Engineer: Which surface of the target, a phage tail assembly protein, does this minibinder cover?

Analyst: A largely hydrophobic stretch of helices with charged edges, plus the C-terminal tail. All structures and outcomes here come from a structural model, so they are plausible but unverified predictions.

Engineer: The target sequence is: MTDRIHYSLQYPYALGSGEMLNRVTLSRLKVSDIKAVRRLSENANDWDSLLIARMTGLIPEDIDSMDLVDYQQLQGHFRQFAGLDALAEGAASGAGAVGEMVPLAAE

The starting binder is: SMSREELKEEIRRLVREILKIAAKAGGPSAVNKQFIIIIMIFIDSKSLKEAIEKLKKRLEEVKAENQ

Predicted starting complex, target first:
Amino acid sequence: MTDRIHYSLQYPYALGSGEMLNRVTLSRLKVSDIKAVRRLSENANDWDSLLIARMTGLIPEDIDSMDLVDYQQLQGHFRQFAGLDALAEGAASGAGAVGEMVPLAAE
Amino acid sequence: SMSREELKEEIRRLVREILKIAAKAGGPSAVNKQFIIIIMIFIDSKSLKEAIEKLKKRLEEVKAENQ
Repeated sequence: MTDRIHYSLQYPYALGSGEMLNRVTLSRLKVSDIKAVRRLSENANDWDSLLIARMTGLIPEDIDSMDLVDYQQLQGHFRQFAGLDALAEGAASGAGAVGEMVPLAAE
Repeated sequence: SMSREELKEEIRRLVREILKIAAKAGGPSAVNKQFIIIIMIFIDSKSLKEAIEKLKKRLEEVKAENQ
């Protein structure tokens, strides 16, 4: 599977740079991305938007201007990447967005 | 003692319960918040049993937060 997915915005908008954003390219997140956002903010309420910013390559200011419908689609893509079953399976399954997690011992 | 597969199934149950409460309480943003916390539990845990202990604690916290 490629490590990038393209998502066309339902509501394109102008970024702070003046550039028009019509489509975002989504990068799979790594364990390092999770650790980075934890270091960046102690507030768990901030982590969602920070991870979405890392996934899309957009700065937070530009995320804040996105239509809520499109933002919610990106939240869904995050959950798709992370994969619920991958968290439970450990090494035997490929992980979704956090595919670098090592298998845990039973004990 | 539980087998590895039984431990994985218990983890699936706990994760689903946490996310179910989150979805009911606050929709996609609440679900994503809890999903991220769960990922961090796995990153911080050294074993499936340790992860289960933390997930049980998290479930009780989410229940308390939404009652």

Each variant edits the parent sequence, the best binder so far. What does p.Ile43Val do in the second helix?

Analyst: Predicted binding is about the same, so the parent sequence stays. Ile43 packs against target Val31 and Ile34, whereas the smaller valine meets target Lys35 in a shifted pose. Either branched side chain seems acceptable.

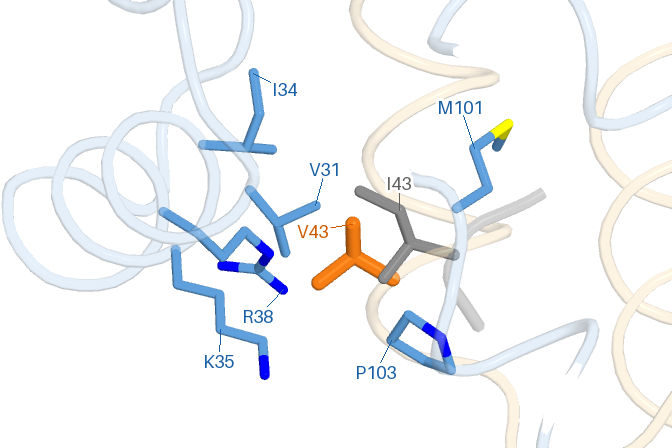
The p.Ile43Val edit near target Val31, Ile34 and Lys35, with the old side chain gray, the new one orange and target residues blue. Dashes in these pictures mark polar contacts in a single prediction; the text goes by what most predictions agree on, which may be fewer bonds.

Engineer: And p.Ile38Ala + p.Met40Gln + p.Lys49Glu?

Analyst: This is a far poorer predicted binder, with no reliable placement on the target. In the parent sequence, Ile38 only grazes target Leu87, Met40 lies against target Ile34, Arg38 and Trp47, and Lys49 pairs with target Glu107. A polar group in a greasy site or a reversed charge could each be responsible.

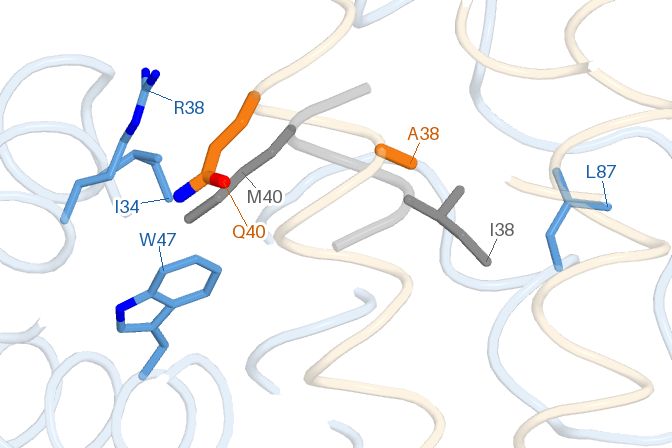
The p.Met40Gln and p.Ile38Ala edits with target Ile34, Arg38, Trp47 and Leu87.

Engineer: What about p.Arg12Trp + p.Asn32His + p.Ile43Val?

Analyst: The modelled interaction gets stronger, and this becomes the parent sequence. The pose shifts, and position 12, in the first helix, trades a salt bridge with target Glu89 for packing on target Leu87. His32 keeps asparagine's hydrogen bonds to target Asp48 and Arg79, while Val43 meets target Ile34 and Lys35. Valine alone changes little, so the other edits probably matter more, but they cannot be separated.

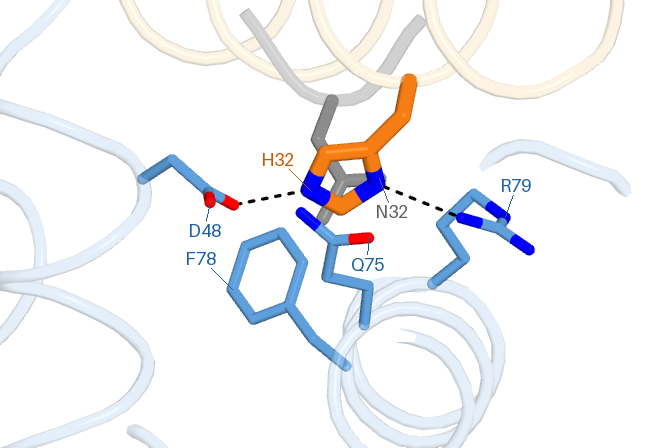
The p.Asn32His edit among target Asp48, Gln75, Phe78 and Arg79.

Engineer: How does p.Arg4Leu + p.Phe42Leu + p.Lys46Glu fare?

Analyst: Predicted binding weakens, so the edits are dropped. Leucine cannot make Arg4's hydrogen bond to the backbone of target Leu104. Positions 42 and 46 have little contact before or after. The pose moves and binder Leu48 loses its backbone bond to target Ala105, suggesting a looser hold on the tail.

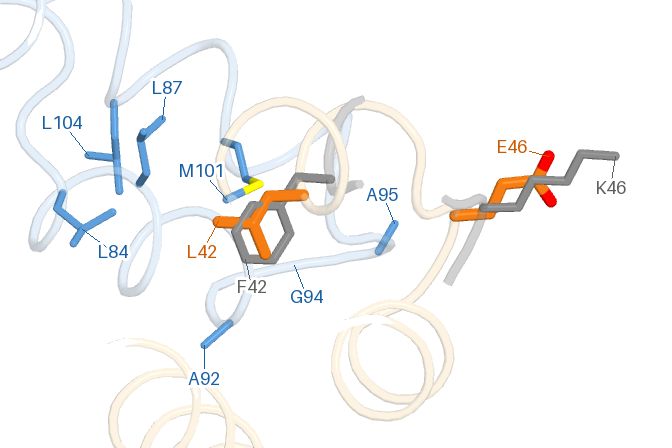
The p.Phe42Leu and p.Lys46Glu edits with target Leu87, Ala95, Met101 and Leu104.

Engineer: What does p.Phe35Leu do in the second helix?

Analyst: It gives a better predicted binder and is carried forward. Phenylalanine touches target Arg79, Ala82 and Leu84; leucine keeps Leu84 and adds Ala88. Binder Trp12 now reaches target Gly90 and Ala91, and binder Leu19 meets target Ala88. The smaller side chain may let the first helix settle closer.

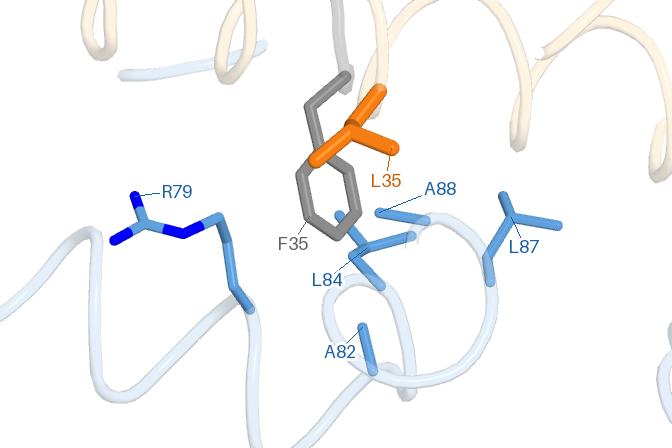
The p.Phe35Leu edit beside target Arg79, Ala82, Leu84 and Ala88.

Engineer: And p.His32Leu, a turn away?

Analyst: The modelled interaction gets much weaker, so histidine stays. Leucine packs against target Gln75, Phe78 and Arg79 but cannot hydrogen-bond to Asp48 or Arg79. Covering those charges without a polar partner is the likely cost.

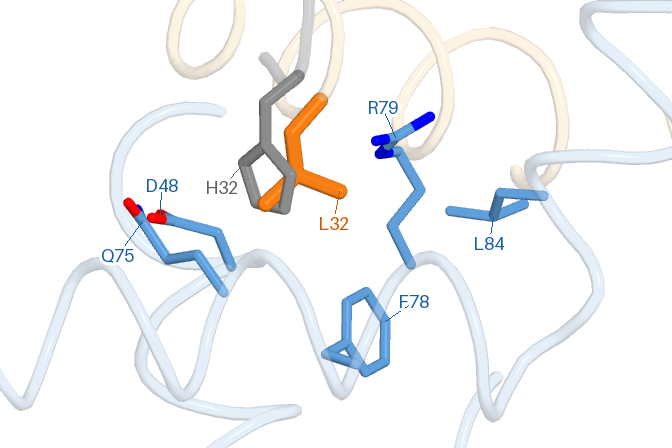
The p.His32Leu edit with target Asp48, Gln75, Phe78 and Arg79.

Engineer: What happens with p.Leu19Ala + p.Phe42Met + p.Ser45Met?

Analyst: The result is a poorer predicted binder, which is set aside. Leu19's packing on target Ala88 and Phe42's on target Leu87 and Val102 give way to glancing contacts. Position 45 only brushes the tail either way. The pose shifts and binder Arg4 releases target Leu104, so no single cause stands out.

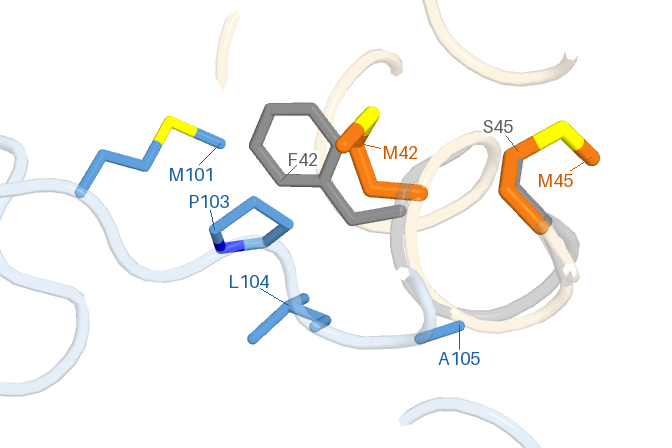
The p.Phe42Met and p.Ser45Met edits near target Met101, Leu104 and Ala105, with the old binder laid onto the new pose.

Engineer: And p.Met40Trp + p.Asp44Gly + p.Ser47Ile?

Analyst: Predicted binding falls sharply, with no dependable pose, so nothing is kept. Tryptophan may be too bulky for Met40's place among target Ile34, Val37, Arg38 and Trp47. Glycine removes Asp44's salt bridge to target Arg38 and tends to destabilize helices. Isoleucine replaces a polar loop residue beside target Glu107. Any of these could contribute.

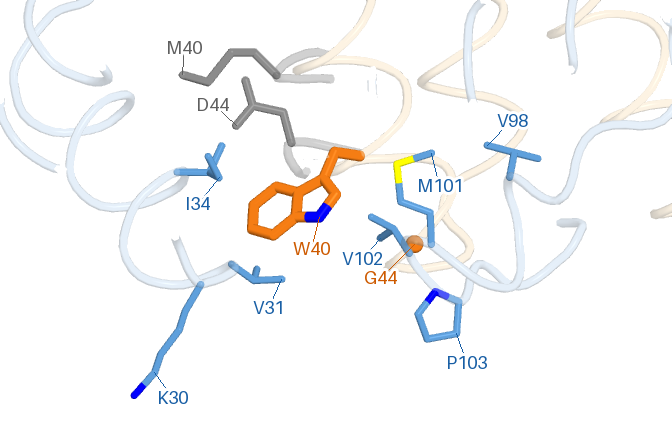
The p.Met40Trp and p.Asp44Gly edits with target Lys30, Val31, Ile34 and Met101, the variant laid onto the earlier design's pose.

Engineer: What about p.Ile39Leu, midway along the second helix?

Analyst: The modelled interaction strengthens, giving a new parent sequence. Isoleucine packs on target Leu84, while leucine also reaches Ile34 and Phe78. It branches farther from the backbone, which apparently fits this hydrophobic site better. Binder Arg4 gains a salt bridge to target Glu107, though Leu7 and Leu48 lose some tail contacts.

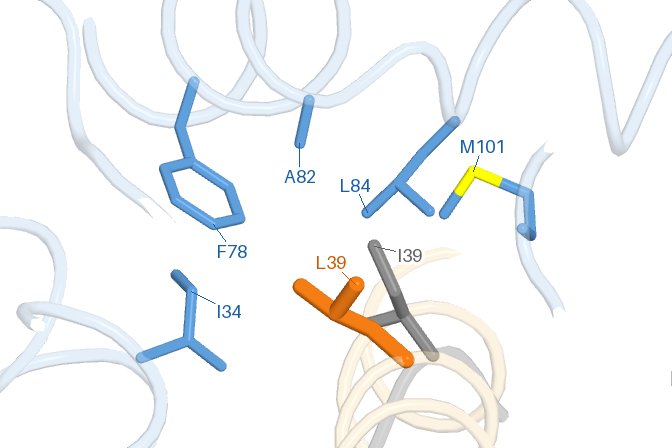
The p.Ile39Leu edit among target Ile34, Phe78 and Leu84.

Engineer: How does p.Lys8Glu + p.His32Asn + p.Lys56Arg compare?

Analyst: It is a much poorer predicted binder and is discarded. Asn32 keeps the hydrogen bond to target Asp48 but loses histidine's bond to Arg79 and its packing on Gln75 and Arg79. Position 8, previously free, puts a charge against hydrophobic target Val98. Position 56 stays clear. Asparagine does bond to target Arg79 in the starting design, so its fit probably depends on context.

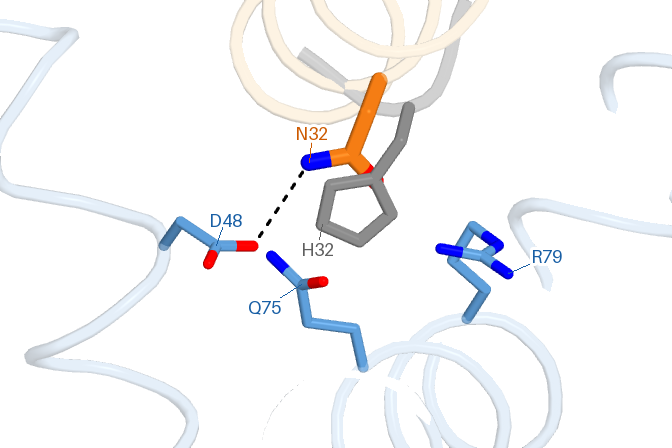
The p.His32Asn edit with target Asp48, Gln75 and Arg79.

Engineer: And p.Lys57Glu, in the third helix?

Analyst: Predicted binding is essentially unchanged, and the parent sequence stands. Neither side chain has a stable contact with the target, which probably explains why reversing the charge matters so little.

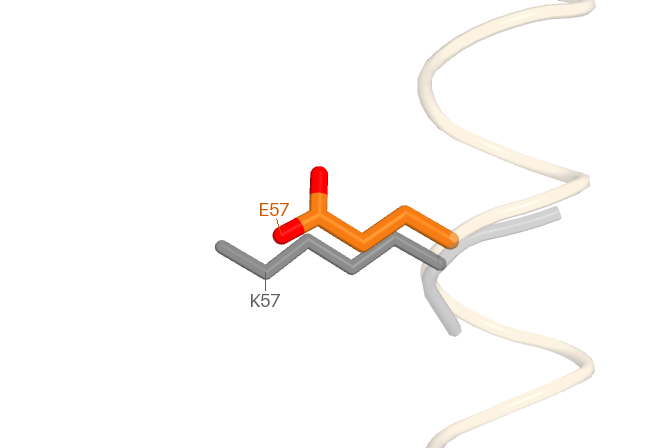
The p.Lys57Glu edit, with no target residue close enough to draw.

Engineer: What does p.Leu39Gln + p.Phe42Tyr + p.Val43Ile do?

Analyst: The modelled interaction becomes far weaker, so these are not kept. Gln39 hydrogen-bonds to the backbone of target Ala82 but gives up leucine's packing on Ile34 and Phe78. Position 42 moves from target Val102 to Met101 and Leu104, and position 43 keeps its partners. A polar amide in the hydrophobic center is the likeliest cause, though it is not isolated.

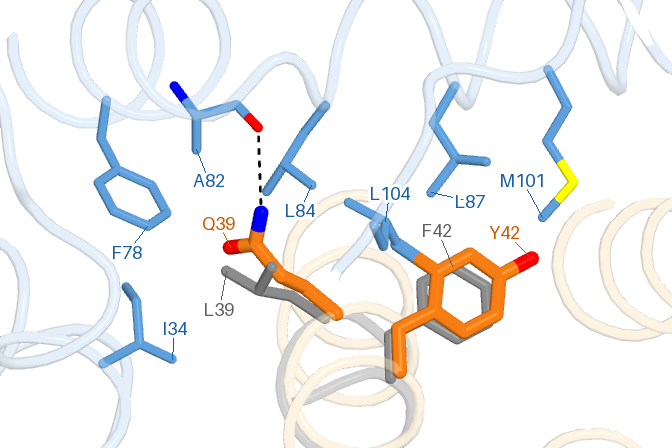
The p.Leu39Gln and p.Phe42Tyr edits with target Ile34, Phe78, Ala82, Met101 and Leu104.

Engineer: What about p.Met40Leu alone?

Analyst: Predicted binding drops steeply and no trustworthy pose emerges, so methionine stays. It fits among target Ile34, Val37, Arg38, Trp47 and Leu51. Leucine is also hydrophobic, but shorter and branched, so the site seems to need a slender, flexible chain. That would also fit the glutamine and tryptophan variants, if it must be nonpolar too.

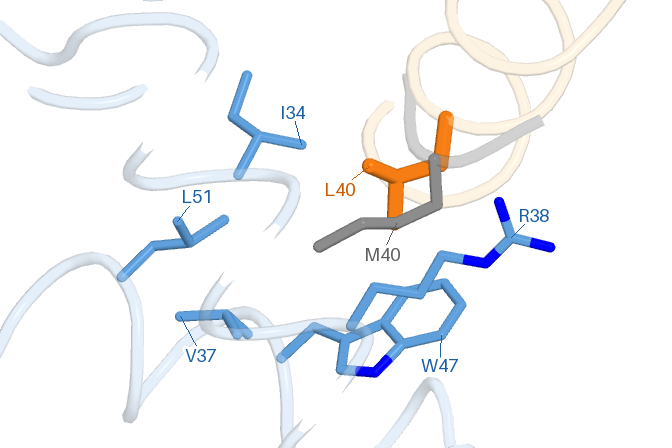
The p.Met40Leu edit among target Ile34, Val37, Arg38, Trp47 and Leu51.

Engineer: And p.Val15Ile + p.Arg16Ser + p.Val43Ile?

Analyst: This is a better predicted binder and becomes the parent sequence. In the first helix, position 15 moves from target Leu87 to Ala91, which position 16 touches before and after. Ile43 keeps valine's contacts with target Ile34 and Lys35. Binder Leu48 regains target Ala106, while Arg4 loses its salt bridge. These small changes do not clearly explain the gain.

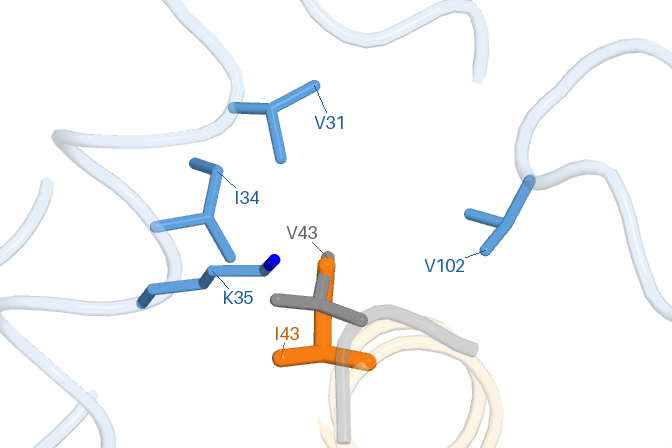
The p.Val43Ile edit near target Val31, Ile34, Lys35 and Val102.

Engineer: How about p.Arg4Gly + p.Asp44Tyr + p.Lys49Tyr?

Analyst: The modelled interaction is far weaker, with no reliable placement, and the edits are dropped. They remove Arg4's hydrogen bond to target Leu104, Asp44's salt bridge to target Arg38, and the positive charge beside target Glu107. Their separate costs are unknown.

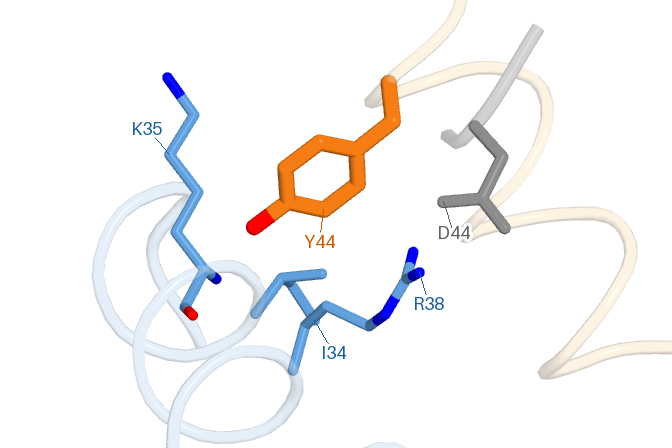
The p.Asp44Tyr edit beside target Ile34, Lys35 and Arg38.

Engineer: And p.Ile11Leu + p.Leu35Met + p.Lys46Phe?

Analyst: Predicted binding gets weaker, so the parent sequence stays. Position 11 still meets target Val98, Met35 keeps target Leu84 and Ala88 while adding Arg79, and position 46 still only skims the tail. The contacts do not explain the decline.

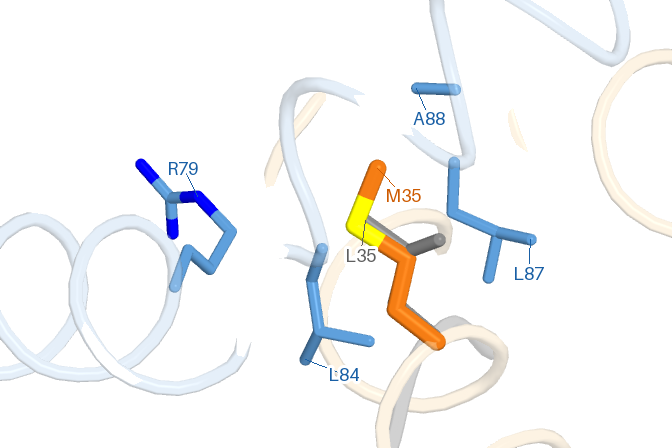
The p.Leu35Met edit with target Arg79, Leu84, Leu87 and Ala88.

Engineer: Which design is best overall?

Analyst: The one carrying p.Arg12Trp + p.Val15Ile + p.Arg16Ser + p.Asn32His + p.Phe35Leu + p.Ile39Leu, with Ile43 restored. It is a far better predicted binder than the start, with a confidently modelled interface.

Its sequence is: SMSREELKEEIWRLISEILKIAAKAGGPSAVHKQLIIILMIFIDSKSLKEAIEKLKKRLEEVKAENQ

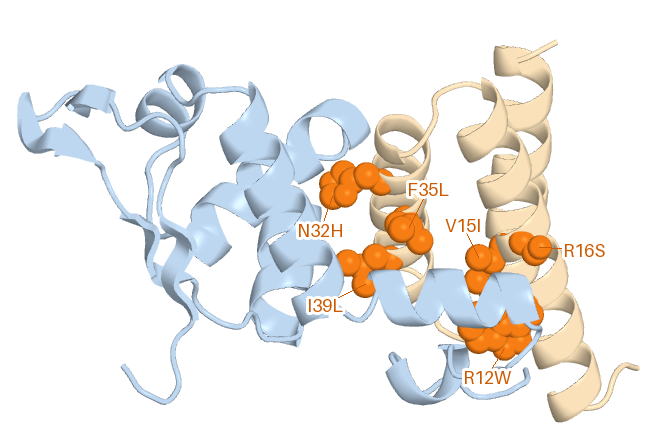
The final complex, with the target pale blue, the binder pale orange and side chains that differ from the start as orange spheres.

Engineer: So what does this target want from a binder?

Analyst: The predictions favor a closely fitted hydrophobic second helix: Leu35 against target Leu84 and Ala88, Leu39 reaching target Ile34 and Phe78, Met40 beside target Trp47, and isoleucine or valine at 43. Binder position 32 needs a polar partner for target Asp48 and Arg79, with histidine the best supported.

With less isolated evidence, they favor Trp12 lying along the target from Leu87 to Val98, Leu19 and Phe42 for packing, Asp44 opposite target Arg38, and Arg4 and Lys49 at the tail. They argue against replacing Met40, putting a purely hydrophobic residue at 32, making 39 polar, or stripping those edge charges together.